# Shaping a minibinder against an Aspergillus F-box domain protein

Our target is an F-box domain protein from Aspergillus.

Target sequence: MSLMHGAGWMLNTFKVFYGFPDCLGPWFFNHLTSAEEFSFDPQESAPLGDAGQRHAFDISLRKANMPRLRKLSLGNIYLCLELKDFLLRHLDPLESISLHECYSCKDLDGVEGMSWSELFCALADKSPTRLTCFSLHWDDDQEDLPDLDDDMGDPMLVAQVRRKLEIESDAMAFPFGYCDVSEKYGNATHDWDANRAAFVQGDDYRSYQDFMAIVESNATGNH

Starting binder: MKFEINFTVAEEEEKENLKKIIKRFKKVFKIFGKLEIEEEGNSLSVTFEIKNDDHEEELEALLKS

In silico complex, binder last:
Amino acid sequence: MSLMHGAGWMLNTFKVFYGFPDCLGPWFFNHLTSAEEFSFDPQESAPLGDAGQRHAFDISLRKANMPRLRKLSLGNIYLCLELKDFLLRHLDPLESISLHECYSCKDLDGVEGMSWSELFCALADKSPTRLTCFSLHWDDDQEDLPDLDDDMGDPMLVAQVRRKLEIESDAMAFPFGYCDVSEKYGNATHDWDANRAAFVQGDDYRSYQDFMAIVESNATGNH
Amino acid sequence: MKFEINFTVAEEEEKENLKKIIKRFKKVFKIFGKLEIEEEGNSLSVTFEIKNDDHEEELEALLKS
């Protein structure tokens, strides 16, 4: 199996590369107080965000304050408290959010990490009134759960996914990105069993629908 | 390792101030790698790539400033 992303962390072991993300706030993000549109992508080779106890990198957004921010695009950021807090602090003025190549690193047995449902619930609880567009994108084959027909997954989870698809006509195999991050260098691979478990549980899709109902209501107004 | 930052600001004066800050960092950043700034209207795009890790003390100094 090939690496999904984080290969730059795996290949770059020098302290400067590990410490450099900490300067993004003081150098750039903390100065963007009048920004109306903001996009940040550390690229797939060097994803940022606390992936749990295994690999923790700051995004450097903790002190950023962009009160005029209307449009946000983030790429290659792990779901974490720093990301959630940044979104919640800016949700009132935001009109559009796009997340691409963002993954949850919550594992099946762990209590650490943030699931997609946890993020969607927090956003929905904030009840944004200006947000009219929220989009998610992954470059690979997330739209199909290709491991449904693959022997490499947990057979109990595969069977549970198949039963749910047979019973629920609108139970889309709607994968929200999950990954497993290496302890030492932060390389990542798809976590298809985490995707399966989340699909079977159903909280990710339900909370996404709840959040998107707010977004779509805002987009159509009260008419 | 390569990073891309894009932003749009409301006013030309604020954009010009940010350009000055970024250009000052570009001079200092040369020892670490490449930093490029592109401008289109009220939008700025900053791309930088870290290629050199020999200057740990200089990086620590920048983090403190």

Every structure and binding change you will meet here is a computer prediction, not a laboratory measurement.

## The binder's second helix, a loop and the N-terminus

We begin with Leu59→Ala and Leu62→His in the binder's second helix, where the leucines touch the target's Val16 and Trp27, respectively. The modeled complex suggests that the pair leaves binding about the same. Neither new residue keeps a lasting contact, so these leucine contacts seem dispensable for now. The starting design remains our baseline.

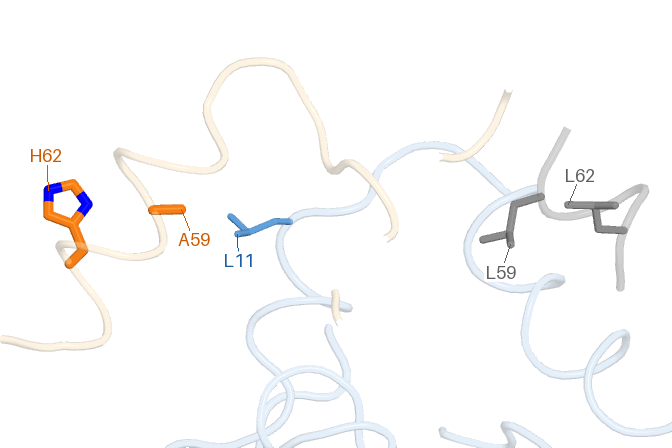
Leu59→Ala and Leu62→His near the target's Leu11, with the old binder overlaid on the new pose, old side chains gray, new ones orange and target residues blue. Throughout, dashed lines are the polar contacts of just the one model drawn; only those that persist from model to model count as bonds in the text.

Next comes Ala10→Lys, in a binder loop that rests against the target's Glu36. This variant's engagement with the target likely fades. The lysine forms a salt bridge with Glu36, but the binder's Leu18 and Phe48 lose packing contacts, which may outweigh it. We keep alanine.

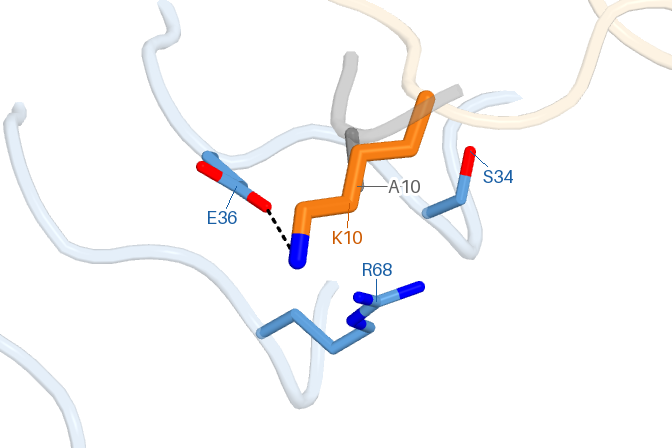
Ala10→Lys beside the target's Ser34, Glu36 and Arg68.

Now take Met1→Ile with Leu62→Tyr. Met1 touches the target's Trp9, Phe17 and Ala46, and Leu62 its Trp27. If both changes were made, binding would probably be badly compromised. Isoleucine trades Trp9 for Met10 and Leu11, while tyrosine finds no lasting partner. We cannot tell which matters more, and keep neither.

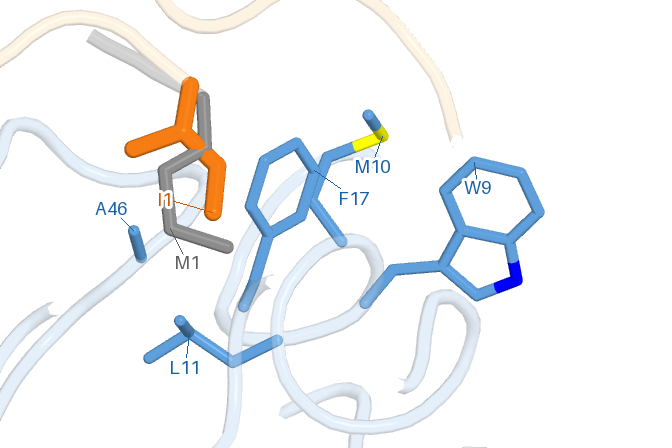
Met1→Ile among the target's Trp9, Met10, Leu11, Phe17 and Ala46.

## The first strand and its neighbors

Glu4→Asp sits in the binder's first strand, whose backbone hydrogen-bonds here to the target's Asp41. Probably, this change leaves the binder holding the target more tightly. The backbone bond survives, and aspartate adds a hydrogen bond to the target's Gln43, perhaps because its shorter side chain places the carboxylate better. This becomes the baseline.

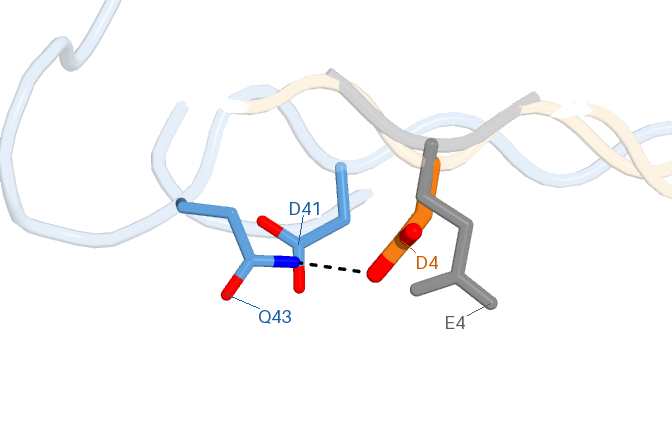
Glu4→Asp with the target's Asp41 and Gln43.

We then combine Asn6→Asp and Phe25→Tyr. Asn6 pairs its backbone with the target's Ser39, and Phe25, in the first helix, lies against the target's Phe20, Trp27 and Phe28. The model suggests that binding loosens sharply. Aspartate keeps the pairing, but tyrosine retains only Trp27. A hydroxyl may suit this oily patch poorly, though the new negative charge could also contribute. Both are dropped.

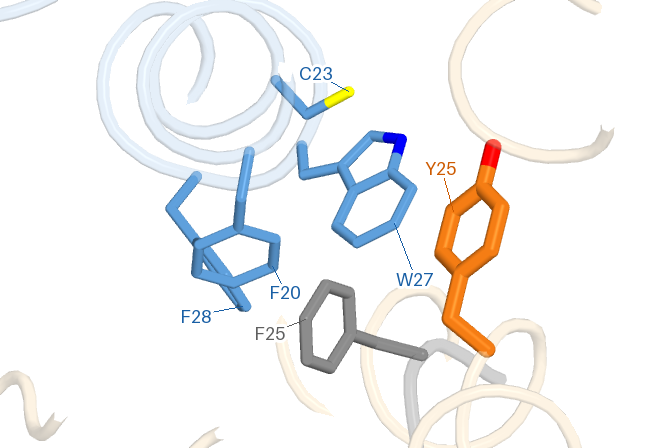
Phe25→Tyr near the target's Phe20, Cys23, Trp27 and Phe28.

Back in the loop, we try Ala10→Thr with Glu11→Lys. Ala10 touches the target's Glu36, while Glu11 has no regular partner. Engagement likely fades a great deal. Threonine still meets Glu36, but the lysine lands near the target's Arg68, and the binder's Thr8 loses its backbone bond to Glu36. Charge repulsion and disturbed strand pairing are both plausible causes, and the baseline stands.

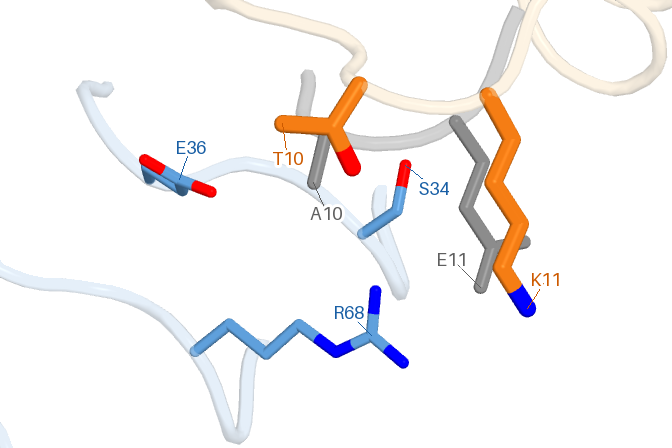
Ala10→Thr and Glu11→Lys near the target's Ser34, Glu36 and Arg68.

What about Phe25→Trp alone, at that position facing the target's Phe20, Trp27 and Phe28? With this change, binding would probably be severely compromised. Tryptophan keeps two partners but, like tyrosine, loses Phe20. The site appears to fit phenylalanine better than a larger, more polar ring, so Phe25 stays.

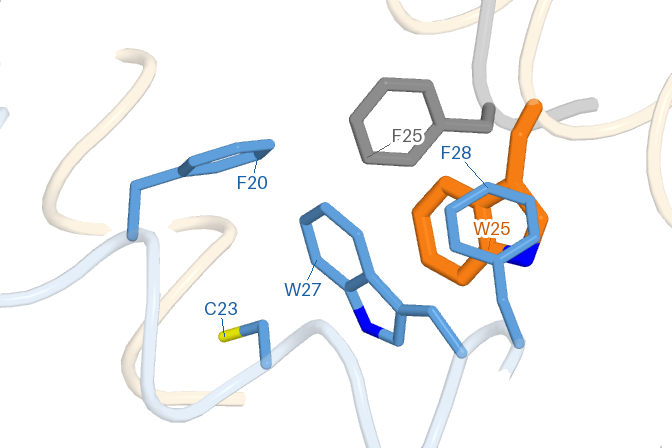
Phe25→Trp near the target's Phe20, Cys23, Trp27 and Phe28.

Phe3→Tyr changes a first-strand ring nestled among the target's Phe20, Leu24, Phe40 and Pro42. Probably, the binder holds on just as tightly. All four contacts persist, so the hydroxyl seems tolerated here without adding anything. We stay with phenylalanine.

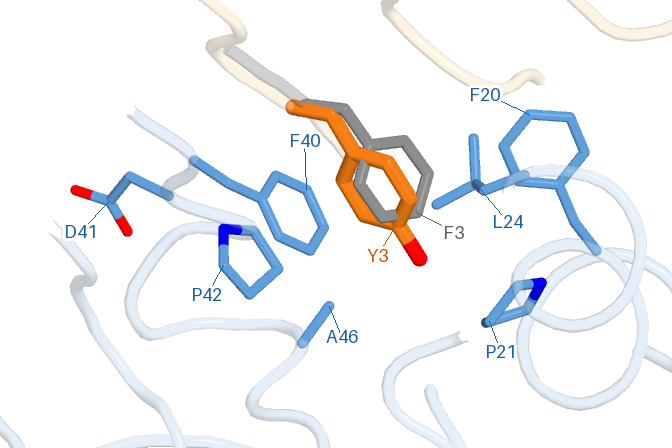
Phe3→Tyr among the target's Phe20, Leu24, Phe40 and Pro42.

## The second helix and the loops

Our next step is Leu63→Lys, where the binder's second helix touches the target's Cys23. The modeled complex suggests that this tightens binding. Lysine keeps that contact and forms a salt bridge with the target's Asp22, while the binder's Asp53 gains a hydrogen bond to the backbone of the target's Lys15. A long, positive side chain plausibly suits this acidic spot, and we carry it forward.

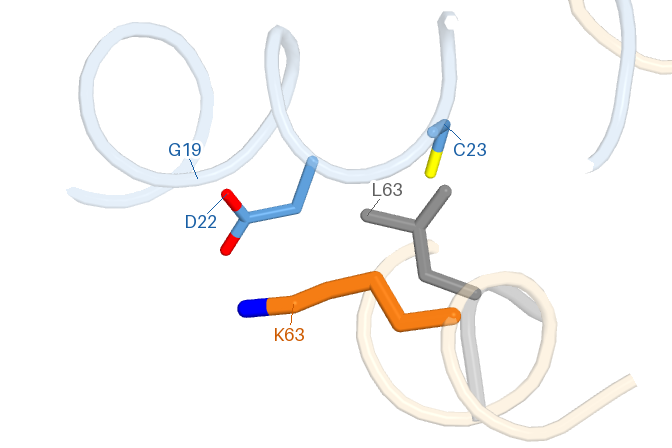
Leu63→Lys near the target's Gly19, Asp22 and Cys23, with the old binder overlaid on the new pose.

On this baseline we revisit Ala10→Lys, with the alanine now only grazing the target's Glu36. Engagement likely weakens. Lysine reaches Glu36 without a salt bridge, and the binder's Phe29 and Lys63 lose contact with the target's Cys23. Again, the cost may lie elsewhere in the interface, and alanine stays.

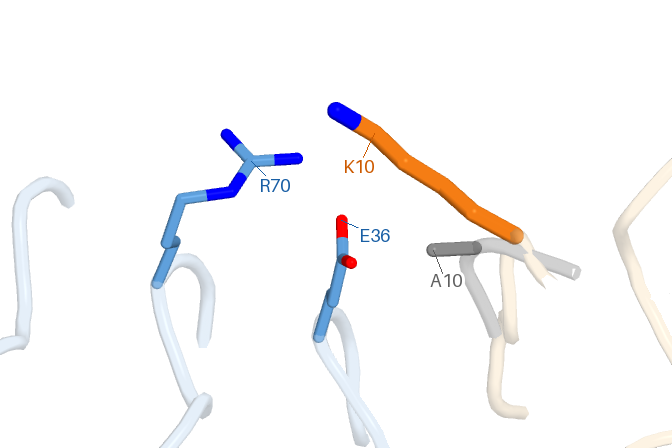
Ala10→Lys with the target's Glu36 and Arg70.

Consider Asp53→Pro. This binder loop residue touches the target's Phe14, Val16 and Phe17, and hydrogen-bonds to the backbone of target residues 15 to 17. If it became proline, binding would probably suffer. Proline still meets both phenylalanines, but its side chain cannot accept hydrogen bonds, which likely explains the loss. We keep aspartate.

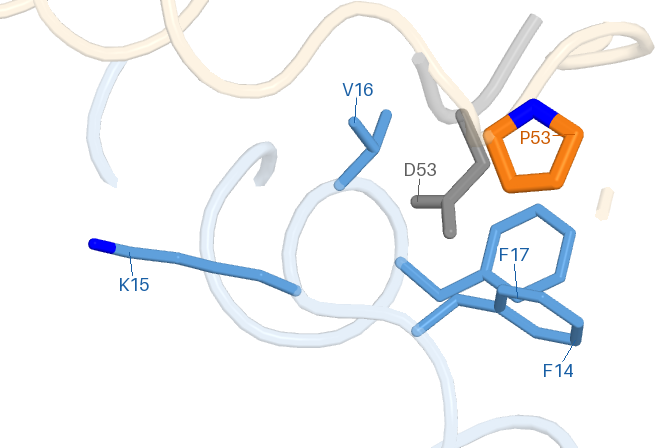
Asp53→Pro beside the target's Phe14, Lys15, Val16 and Phe17.

## Along the target's strand

Now we pair Lys2→Arg with Phe3→Tyr. Lys2 touches the target's Gln43, and Phe3 its Phe20, Leu24, Phe40 and Pro42. Probably, the pair leaves the binder holding on far less tightly. Both positions keep their partners, and tyrosine adds the target's Pro21. The binder's Val28 and Phe29 lose the target's Trp27, but the local contacts offer no explanation. Neither change is kept.

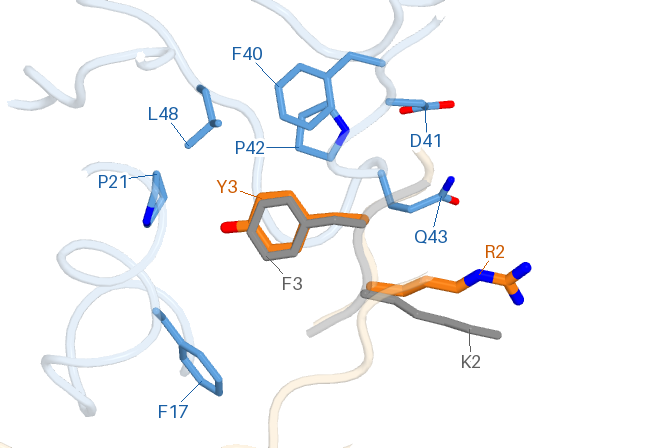
Lys2→Arg and Phe3→Tyr near the target's Phe17, Pro21, Phe40, Pro42 and Gln43.

Ile5→Val removes one carbon from a strand residue wedged against the target's Phe28, Phe29 and Phe40. The model suggests a much looser complex. Valine no longer reaches Phe28, so this aromatic cluster seems to need isoleucine's full length. Ile5 stays.

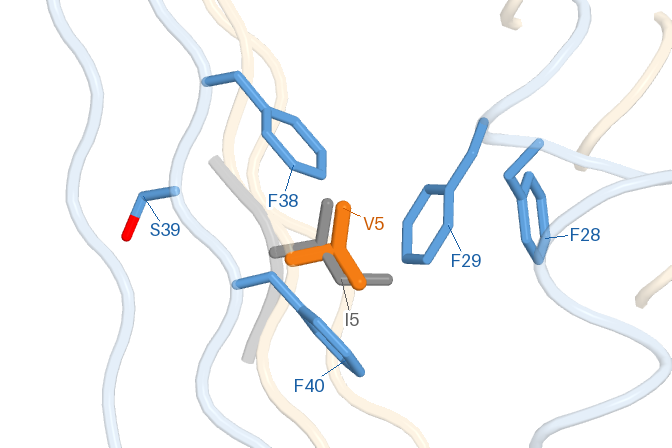
Ile5→Val among the target's Phe28, Phe29 and Phe40.

Two residues along, Phe7→Asn replaces a ring that contacts the target's Phe28, Leu32 and Phe38. Engagement likely falls steeply. Asparagine holds none of those contacts, presumably being too small and polar for this hydrophobic surface. The baseline is unchanged.

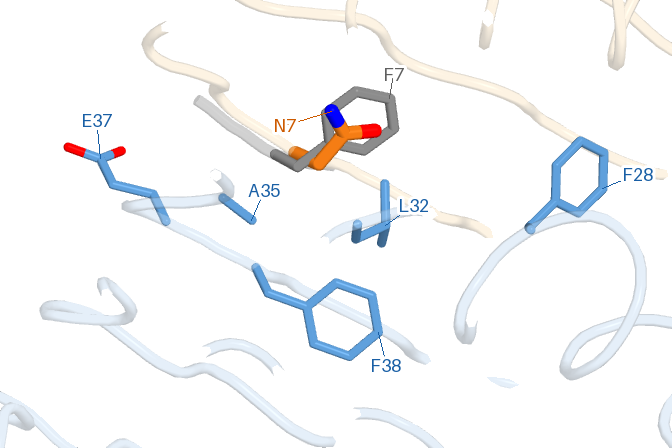
Phe7→Asn near the target's Phe28, Leu32 and Phe38.

## The first helix, the sheet and an adjoining loop

Next are Leu18→Asp, in the first helix against the target's Leu32, and Ile50→Leu, in the third strand against its Phe17 and Phe20. If both were made, binding would probably improve. Each keeps its partners, while the binder's Val9 gains the target's Ser34 and the binder's Ile21 gains its Phe28. A subtle repacking may be responsible, but we cannot credit either change alone. Both enter the baseline.

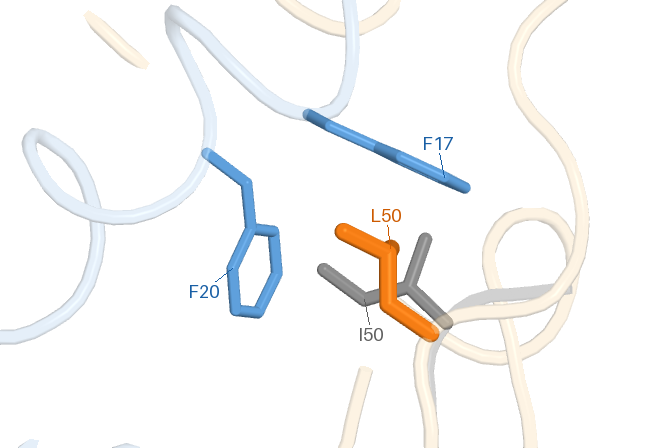
Ile50→Leu against the target's Phe17 and Phe20.

We follow with Phe7→Arg and Asn52→Tyr. Phe7 lies against the target's Phe28, Leu32 and Phe38, while the loop residue Asn52 just brushes its Val16 and Phe17. Probably, these leave the binder gripping much less tightly. Tyrosine meets the target's Met10, Phe14 and Phe17, but arginine touches only its Leu32 and Ala35. Given the asparagine result, losing the ring at position 7 is the likelier cause. We discard both.

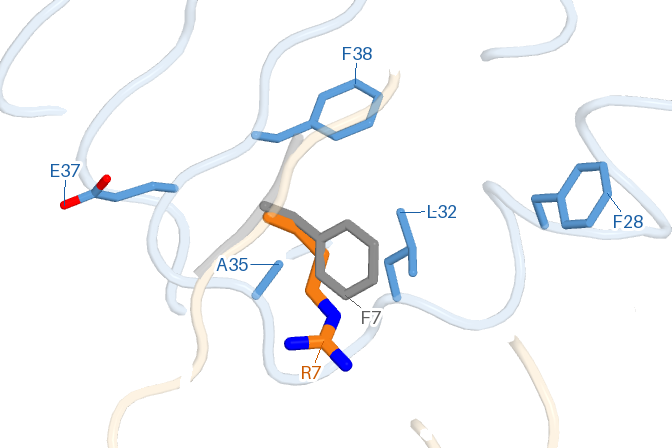
Phe7→Arg near the target's Phe28, Leu32, Ala35 and Phe38.

Here is Lys2→Arg alone, with the lysine only skimming the target's Asp41, Pro42 and Gln43. The modeled complex suggests essentially no change in binding, and we keep lysine. Arginine makes the same glancing contacts. Lys2→Arg and Phe3→Tyr thus each look neutral alone, though on different baselines, and their joint penalty remains unexplained.

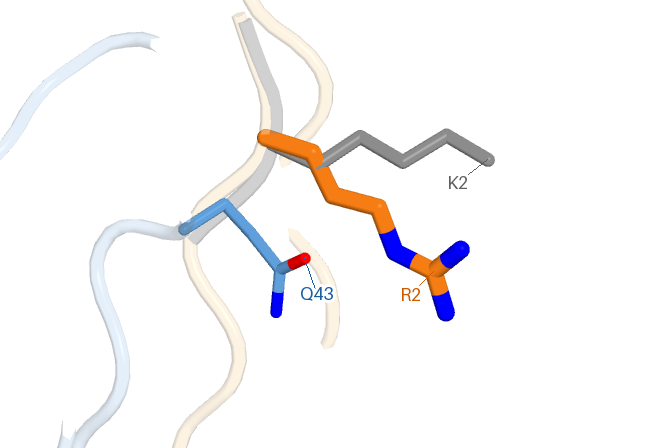
Lys2→Arg beside the target's Gln43.

Asn6→Ser returns us to the backbone pairing with the target's Ser39. Engagement likely remains steady. Serine preserves the hydrogen bonding, as we might expect when the main chain does the work. Asn6 stays.

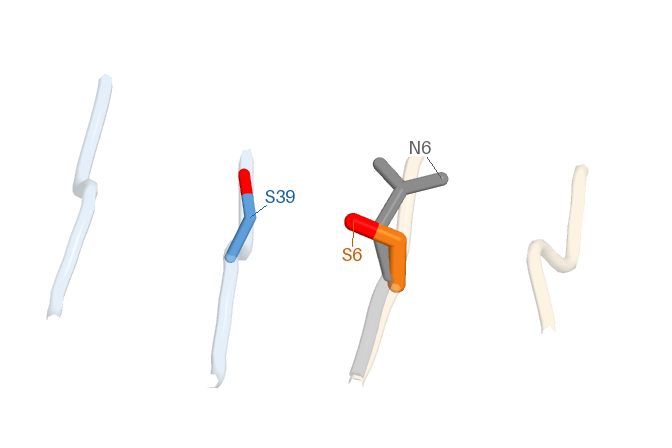
Asn6→Ser opposite the target's Ser39.

## The whole interface

Our best design carries Glu4→Asp, Leu18→Asp, Ile50→Leu and Leu63→Lys. It is predicted to bind far better than the starting design, with a confidently modeled interface.

Final binder: MKFDINFTVAEEEEKENDKKIIKRFKKVFKIFGKLEIEEEGNSLSVTFELKNDDHEEELEALKKS

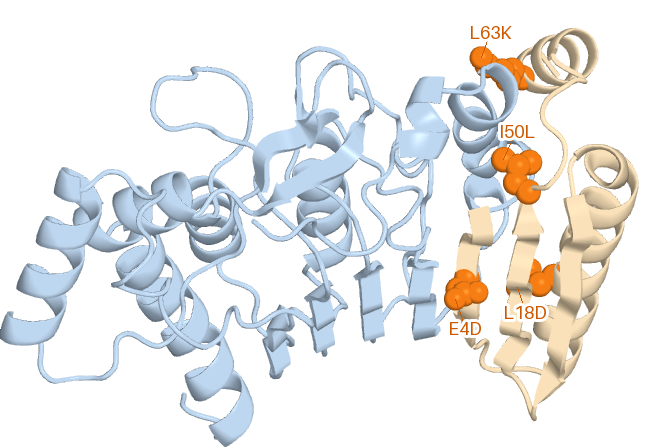
The final complex, with the target pale blue, the binder pale orange and side chains that differ from the start as orange spheres.

So what does this target want? The predictions favor a binder strand that pairs through positions 4, 6 and 8 with the target's stretch from Glu36 to Asp41. Its alternating side chains should be hydrophobic: an aromatic ring at 3, isoleucine at 5 and phenylalanine at 7. Phenylalanine at 25 covers the target's Phe20 and Trp27, and leucine at 50, adopted together with aspartate at 18, meets its Phe17 and Phe20.

Around that core, the predictions favor well-placed polar groups: aspartate at 4 for the target's Gln43, aspartate at 53 for the backbone near its Lys15, and lysine at 63 for its Asp22. Positions 2 and 6 accept the conservative swaps to arginine and serine when each is made alone.

They argue against shortening Ile5, making Phe7 polar, enlarging Phe25, putting proline at 53, adding positive charge to the loop at 10 and 11, and assuming that two individually tolerated changes will be tolerated together.